Changing an antibody Fv against an archaeal small nuclear ribonucleoprotein

The target was a small nuclear ribonucleoprotein from Archaea. Its site combined a strand surface with a neighbouring loop, where hydrophobic side chains sat among charged ones and glycines left the backbone accessible.

Target sequence: MALRPFDLIHKSLNRVVTVKMKNGASFTGRMLSYDENLNLFLEDARELEVGGREFKSLVLKGGNIVCISPVE

Starting Fv: VH: QVQLQQSGAELARPGASVKLSCKATGYSFYYSFIQWVKQRPGQGMEWIGAIYPFFDIIRYTQKFKGKATLTADKSSSTAFMQLRSLASEDSAVYYCARLKITPGGDYIDYWGQGTTLTVSS VL: QAVVTQESALTTSPGETVTLTCRSSTGAVTRSNQPNWVQEKPDHLFTGLIGGTNNRIPGVPARFSGSLIGDKAALTITGAQTEDEAIYFCALRDDSRYVFGGGTKLTVL

Here is the predicted structure of the unmutated complex.
């Protein structure tokens, strides 16, 4: 059975994801929701950087996302 | 259980290159930084750099840019550090260590056993 | 570039409370420096103790705690034990890298 792209993202709800942005920045956090444009709401997010910034909540604009990957 | 298994001791001549390895088991290699640290008697501990394997995010201390090159092989869950243009000051014990990123902060939690590099004239 | 400074040596006795400190040449140590504490025992056995200023790494005994005291990061051992005799390193974030202190040799007599 072929998965649609949104099926894979939907399976990541309430799980930790890693997100790469077009500007080169990357983030990790628990994905609480997403919309049709793949705007993501992350909770307890971290910039993927040595000593990177912390965010209690973070919205990532879908138009700036290169890829989303679940984290085990 | 998390383990970082480093390659064995190295003996090298000045001007040569060496590639040290750090094999990770017991956790998801892709989604944590592996950092590298140099220890010499009297010089303390020096942070060399770190790599995040999934995205190849790589950071170096300025002193080690051009000296060290960090890579990772995701299929074997192994991080590598190549040291070039070896000189006597490169003789040291080199450690790999996991840098775990969490909402509560960074944790330098698991360490390899170290690889001794001796550069002889 | 930051220089991270720790006491070179401290001596304590079993059951006593001892505090190791970690300061930065660039200013007061805050949570943004991501203070980490690492223990080195004989045969180059390194174990992470504290990350993110005050968070104990899983499996680390409860007698180890991290904090900020004044302008320094601190590692406190409440009720020191003989097996706590070791070298303790502080690591602080500076830019996108960590800088280690020189380490504190703790002797427990």
């Amino acid at each position: 059975m072929a998965l649609r792209p949104f099926d894979l993202i939907h399976k990541s709800l309430n799980r930790v994801v890693t997100v790469k942005m077009k500007n080169g920045a990357s983030f990790t956090g628990r994905m609480l929701s997403y919309d049709e444009n793949l705007n993501l709401f992350l909770e307890d997010a971290r910039e993927l950087e040595v000593g990177g910034r912390e965010f209690k909540s973070l919205v990532l604009k879908g138009g700036n996302i290169v890829c989303i990957s679940p984290v085990e | 259980q998390v383990q970082l298994q480093q390659s064995g001791a190295e003996l090298a001549r000045p001007g040569a290159s060496v590639k040290l390895s750090c094999k990770a088991t017991g956790y998801s290699f892709y989604y944590s930084f592996i950092q590298w640290v140099k220890q010499r008697p009297g010089q303390g501990m020096e942070w060399i750099g770190a790599i995040y394997p999934f995205f190849d995010i790589i950071r170096y201390t300025q002193k080690f840019k051009g000296k060290a090159t960090l890579t990772a092989d995701k299929s074997s869950s192994t991080a590598f550090m190549q040291l070039r243009s070896l000189a006597s000051e490169d003789s040291a014990v080199y450690y790999c260590a996991r840098l775990k990123i969490t909402p509560g902060g960074d944790y330098i939690d698991y360490w390899g056993q170290g690889t001794t590099l001796t550069v002889s004239s | 570039q930051a220089v991270v400074t720790q006491e070179s040596a401290l001596t304590t006795s079993p059951g006593e409370t001892v505090t190791l400190t970690c300061r930065s040449s660039t200013g007061a140590v805050t949570r943004s420096n991501q203070p980490n504490w690492v223990q080195e025992k004989p045969d180059h056995l390194f174990t992470g103790l504290i990350g993110g200023t005050n968070n104990r790494i899983p499996g680390v005994p409860a007698r180890f705690s991290g904090s900020l005291i004044g302008d320094k990061a601190a590692l406190t051992i409440t009720g020191a034990q003989t097996e706590d005799e070791a070298i303790y390193f502080c690591a602080l974030r500076d830019d996108s890298r960590y800088v280690f202190g020189g380490g504190t040799k703790l002797t427990v007599l």

All structures and outcomes here were computed, with each effect judged from a predicted interface rather than measured. Numbering runs sequentially along each chain. Binder residues are always labelled heavy or light, and the rest belong to the target.

At the start, heavy-chain aromatics covered the strands around T18 and S69 and reached the loop at L48 and V50. Heavy R59, heavy D106 and light R31 formed salt bridges with E49, R46 and E54, respectively.

Round 1 made heavy T102->G and light Q34->H, and the predicted effect on binding was an improvement. Heavy 102 lost its backbone hydrogen bond to R46, and light 34 traded a hydrogen bond to E54 for contact with G51. The backbones of heavy G104 and heavy G105 now bonded to E54, perhaps because the extra glycine let CDR-H3 settle differently. This became the current lead.

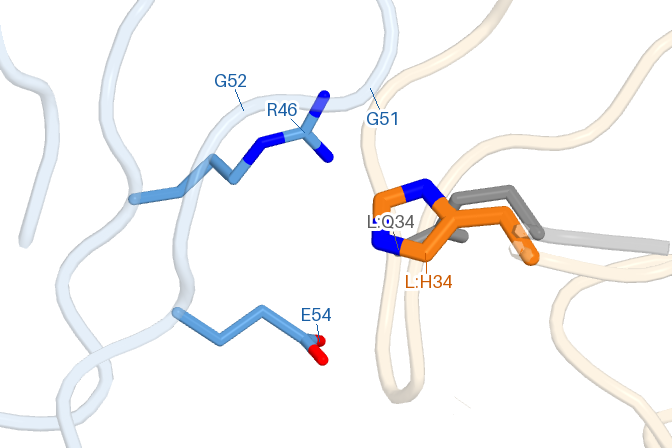
Light Q34->H beside target R46, G51, G52 and E54, with the old side chain gray, the new one orange and target residues blue. In every panel, a dashed line is a polar contact in that particular model; only those that persist from model to model count as bonds in the text.

With round 2's heavy F33->Y, heavy I34->M and light R93->V, predicted affinity increased. The tyrosine kept contact with V50 and hydrogen-bonded to the L48 backbone, while heavy 34 stayed off the interface. Light V93 still lay against G51 without the arginine's hydrogen bond, but light H34 now bonded to the G51 and G52 backbone, and heavy Y52 to T18. All three changes were carried forward, with no way to divide the credit.

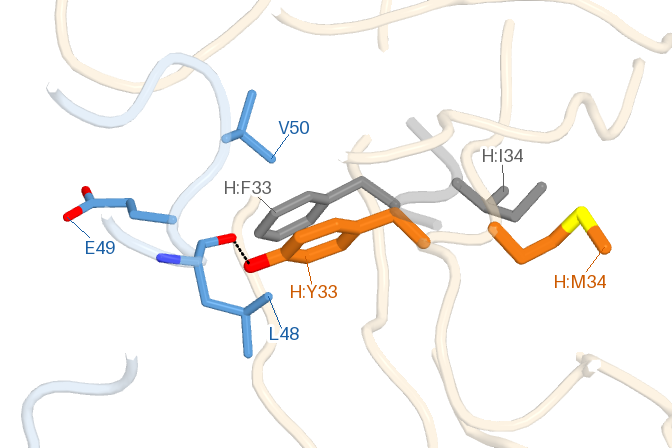
Heavy F33->Y and heavy I34->M with target L48, E49 and V50.

For heavy I57->D, heavy P103->D and light S96->T in round 3, the model expected binding to fall sharply. It could not place the binder reliably, leaving no new contacts to read. Heavy I57 had rested on L48, heavy P103 had grazed D44 and E54, and light S96 had bonded to E49. Aspartates plausibly suited neither the hydrophobic neighbour nor the acidic ones.

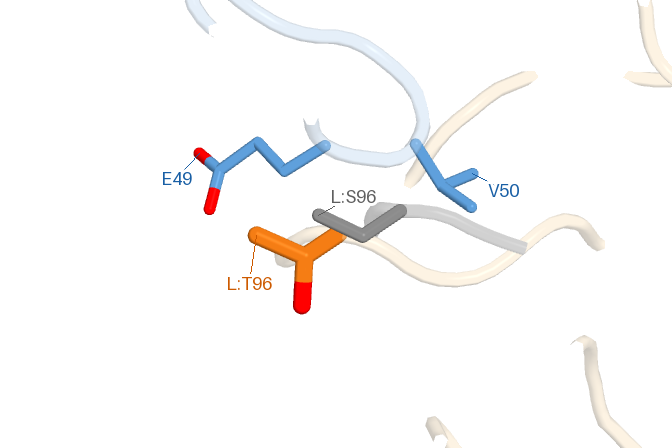
Light S96->T with target E49 and V50.

After round 4's heavy Y52->I and heavy G102->W, modelled binding was greatly reduced. Isoleucine kept the L48 contact but could not hydrogen-bond to T18. Tryptophan reached V16, V71 and E72, where glycine had only brushed R46. Heavy Y33 lost V50 and heavy F55 lost C67, so the added bulk may have disturbed the existing fit.

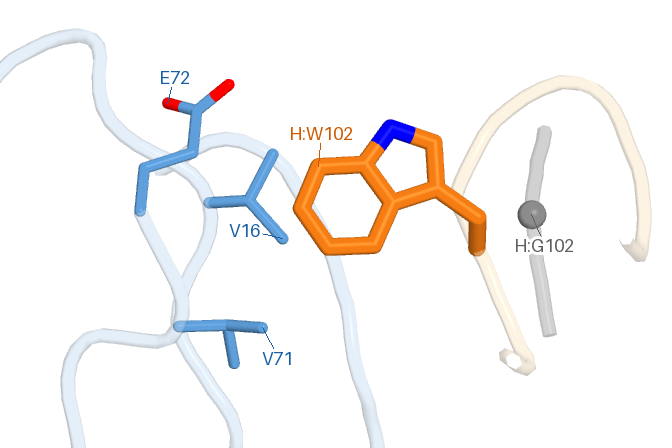
Heavy G102->W with target V16, V71 and E72.

I'd call round 5's heavy L99->V, heavy P103->L and light S96->G a big predicted loser. No dependable pose emerged. Glycine could not keep the serine's side-chain interaction with E49, while the two heavy positions had made only glancing contacts and may have mattered more for CDR-H3 shape.

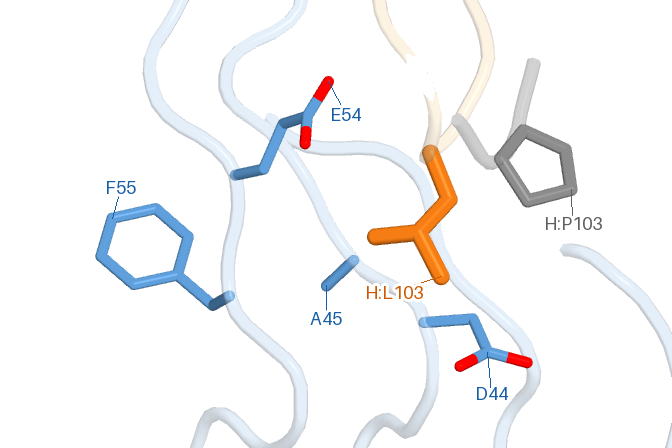
Heavy P103->L with target D44, A45, E54 and F55.

Round 6 tried heavy Y52->V, light R31->K and light H34->Q, and the predicted effect was a large reduction. The binder's placement was again uncertain. Light R31 had only skimmed E54 by then, so the likelier costs were the tyrosine at T18 and L48 and the histidine bonded to G51 and G52.

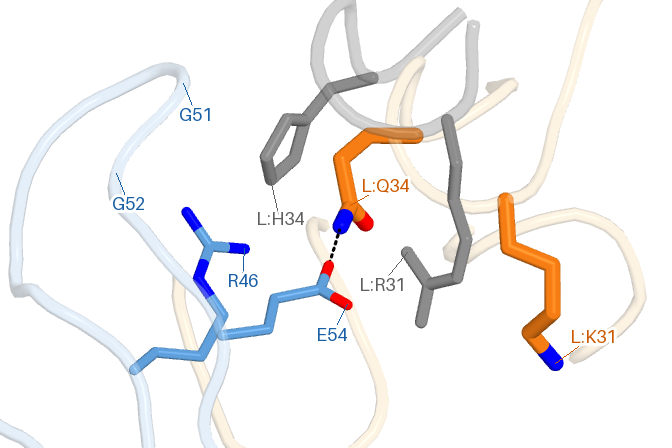
Light H34->Q and light R31->K with target R46, G51, G52 and E54.

Given heavy Y33->G, heavy Y52->F and heavy L99->E in round 7, predicted affinity decreased. The Fv adopted a different pose, with heavy F52 against P5 and F6 and heavy E99 salt-bridged to R4. Removing the ring that held L48 and V50, while putting a charge near V50, probably made the original site less attractive.

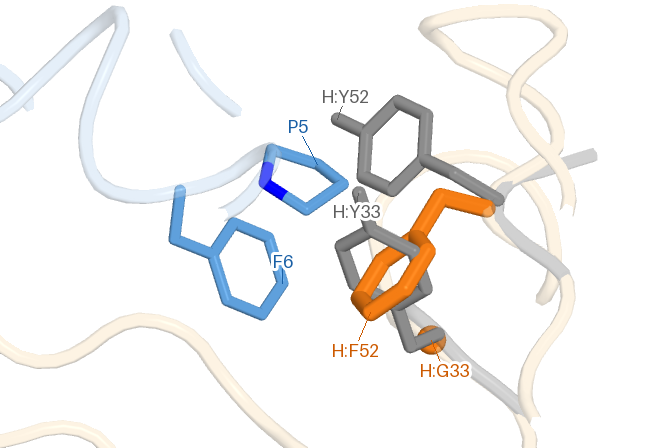
Heavy Y52->F and heavy Y33->G with target P5 and F6, the old binder laid onto the new pose.

For round 8's heavy F55->V and heavy I57->E, the model expected a steep fall in binding. Phenylalanine had spanned T18, V19, K20, S26, L48 and C67, whereas valine only grazed S26 and L48. The glutamate gave up isoleucine's firm L48 contact and sat near the like-charged E49. Both changes appeared to strip away hydrophobic cover.

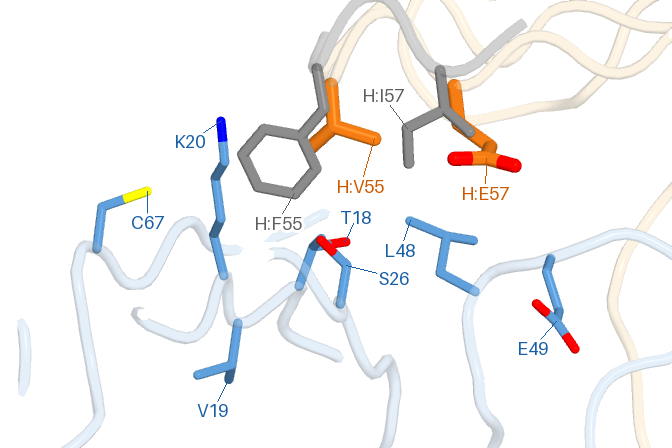
Heavy F55->V and heavy I57->E with target T18, V19, K20, S26, L48, E49 and C67.

Following heavy A50->Y, light R31->K and light Y98->E in round 9, computed binding was much reduced. Heavy Y50 pressed against V50, which alanine had hardly reached, but light 98 largely lost that same valine. Light K31 made no lasting contact. A carboxylate was probably a poor neighbour for V50, and the new ring may have crowded the loop, since light H34 lost its G51 bond.

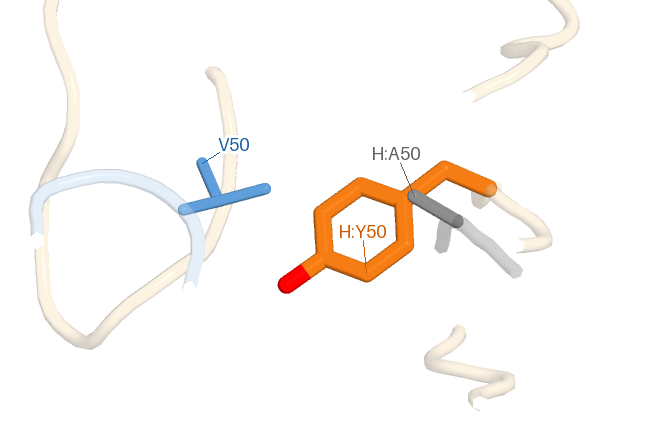
Heavy A50->Y with target V50.

I'd rate round 10's heavy Y52->R, heavy G104->L and heavy D106->E a major loss in predicted binding. Arginine kept L48 without the T18 bond, and glutamate preserved the links to R46 and G51. However, heavy 104 lost its backbone bond to E54, and heavy G105 lost its bonds to R46 and E54. That turn may have needed glycine's flexibility.

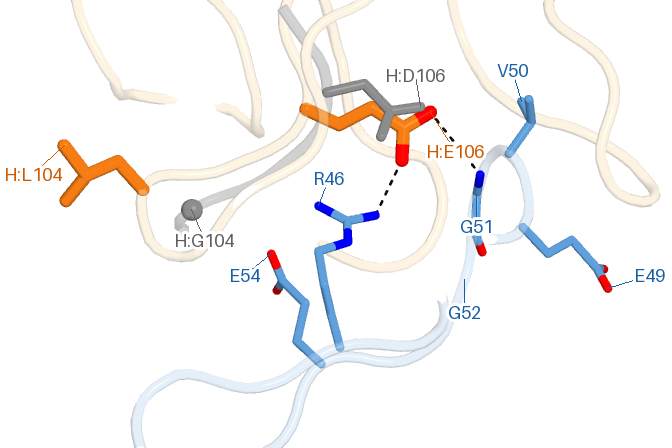
Heavy D106->E and heavy G104->L with target R46, E49, V50, G51, G52 and E54.

Round 11 made heavy F55->L and light V93->Y, and the predicted effect against the current lead was a reduction. Light Y93 kept G51 and added contact with V50, including a hydrogen bond to its backbone. Leucine, though, only brushed T18, S26 and L48, suggesting that hydrophobicity alone could not replace the broad, flat ring.

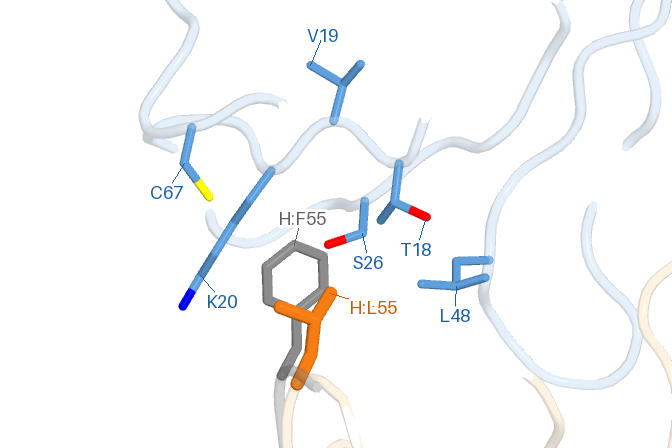
Heavy F55->L with target T18, V19, K20, S26, L48 and C67.

With heavy Y33->Q and light H34->N in round 12, expected affinity dropped a long way. Glutamine made only faint contact with L48 and V50, and asparagine lost the histidine's hold on G51 and G52. The pose shifted, and heavy Y31 let go of S69 and V71. The two rings had probably been steadying the target loop together.

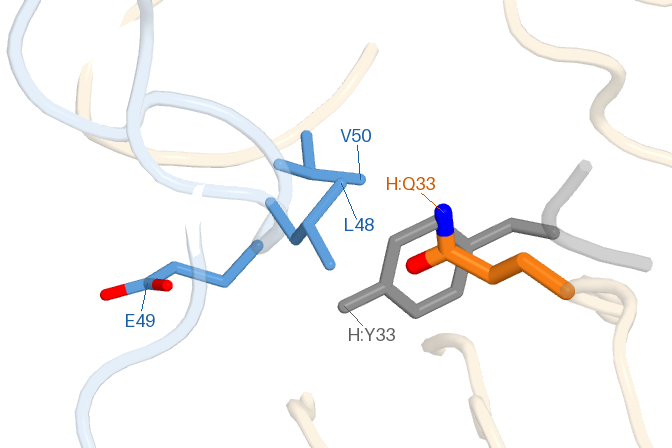
Heavy Y33->Q with target L48, E49 and V50.

For heavy Y33->F, light R31->T and light D95->S in round 13, the model expected binding to hold about level. Phenylalanine lost the L48 backbone bond but lay against L48, E49 and V50, suggesting that the ring mattered more than the hydroxyl. Neither new light residue made a steady contact. The current lead stayed.

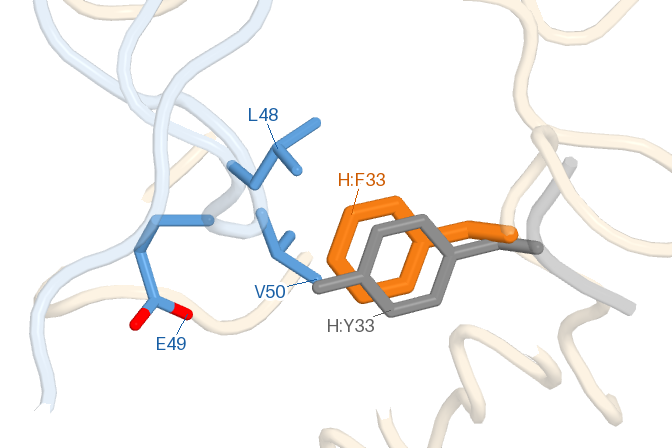
Heavy Y33->F with target L48, E49 and V50.

After round 14's heavy Y30->K, heavy I101->V and light R31->T, modelled binding was improved. Valine retained isoleucine's contacts with R46 and L48, and the other two new residues stayed off the target. Heavy Y31 and heavy F54 gained contact with T18, and heavy Y33 with L48, although heavy Y52 lost its T18 bond. The smaller valine may have allowed closer seating, but the changed residues' own contacts did not explain the gain. This became the current lead.

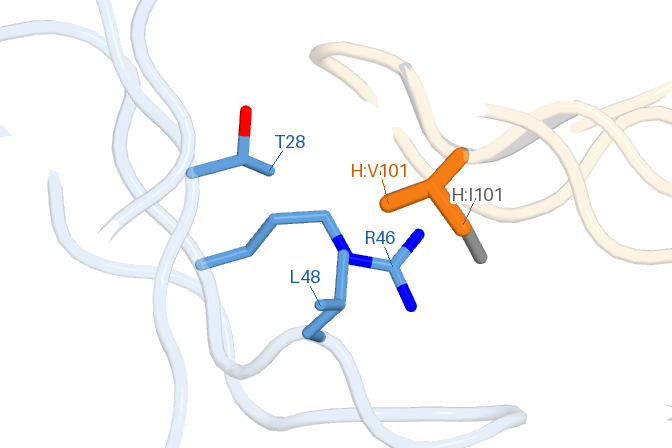
Heavy I101->V with target T28, R46 and L48.

I'd call heavy Y33->L with heavy F55->Y, in round 15, a large predicted setback. Leucine lost the hold on L48 and only skimmed E49 and V50. Tyrosine added a hydrogen bond to T18 but lost V19 and C67, perhaps because its hydroxyl displaced the ring. Either change could have been responsible.

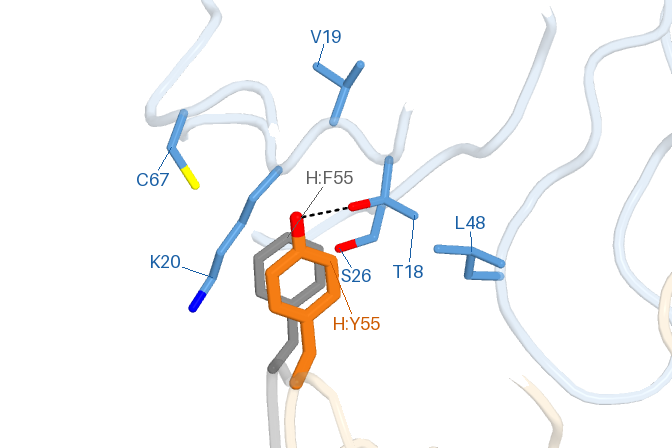
Heavy F55->Y with target T18, V19, K20, S26, L48 and C67.

The best design was round 14's, which combined the changes from rounds 1, 2 and 14. It had a confident modelled interface and was predicted to bind far better than the start.

Final Fv: VH: QVQLQQSGAELARPGASVKLSCKATGYSFKYSYMQWVKQRPGQGMEWIGAIYPFFDIIRYTQKFKGKATLTADKSSSTAFMQLRSLASEDSAVYYCARLKVGPGGDYIDYWGQGTTLTVSS VL: QAVVTQESALTTSPGETVTLTCRSSTGAVTTSNHPNWVQEKPDHLFTGLIGGTNNRIPGVPARFSGSLIGDKAALTITGAQTEDEAIYFCALVDDSRYVFGGGTKLTVL

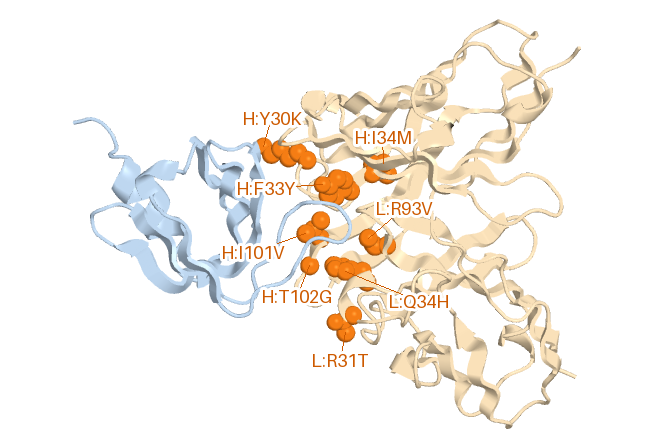
The final complex, with the target pale blue, the binder pale orange and side chains differing from the start as orange spheres.

Because changes always came in groups, the preferences at single positions remain inferences. On the strands, the predictions favored phenylalanine at heavy 55, supported by heavy Y31 and heavy F54 at T18 and S69. Around L48 and V50 they favored tyrosine or phenylalanine at heavy 33, tyrosines at heavy 52 and light 98, and aliphatic side chains at heavy 57, 99 and 101.

The rest of the loop was best served by polar partners: glycines at heavy 102, 104 and 105 in a turn offering backbone bonds to R46 and E54, heavy D106 against R46, heavy R59 against E49, and light H34 at G51 and G52. A salt bridge from light 31 appeared dispensable. The predictions argued against acids beside L48 or V50, bulk in the CDR-H3 turn, and giving up the central rings, even when the replacements gained contacts elsewhere.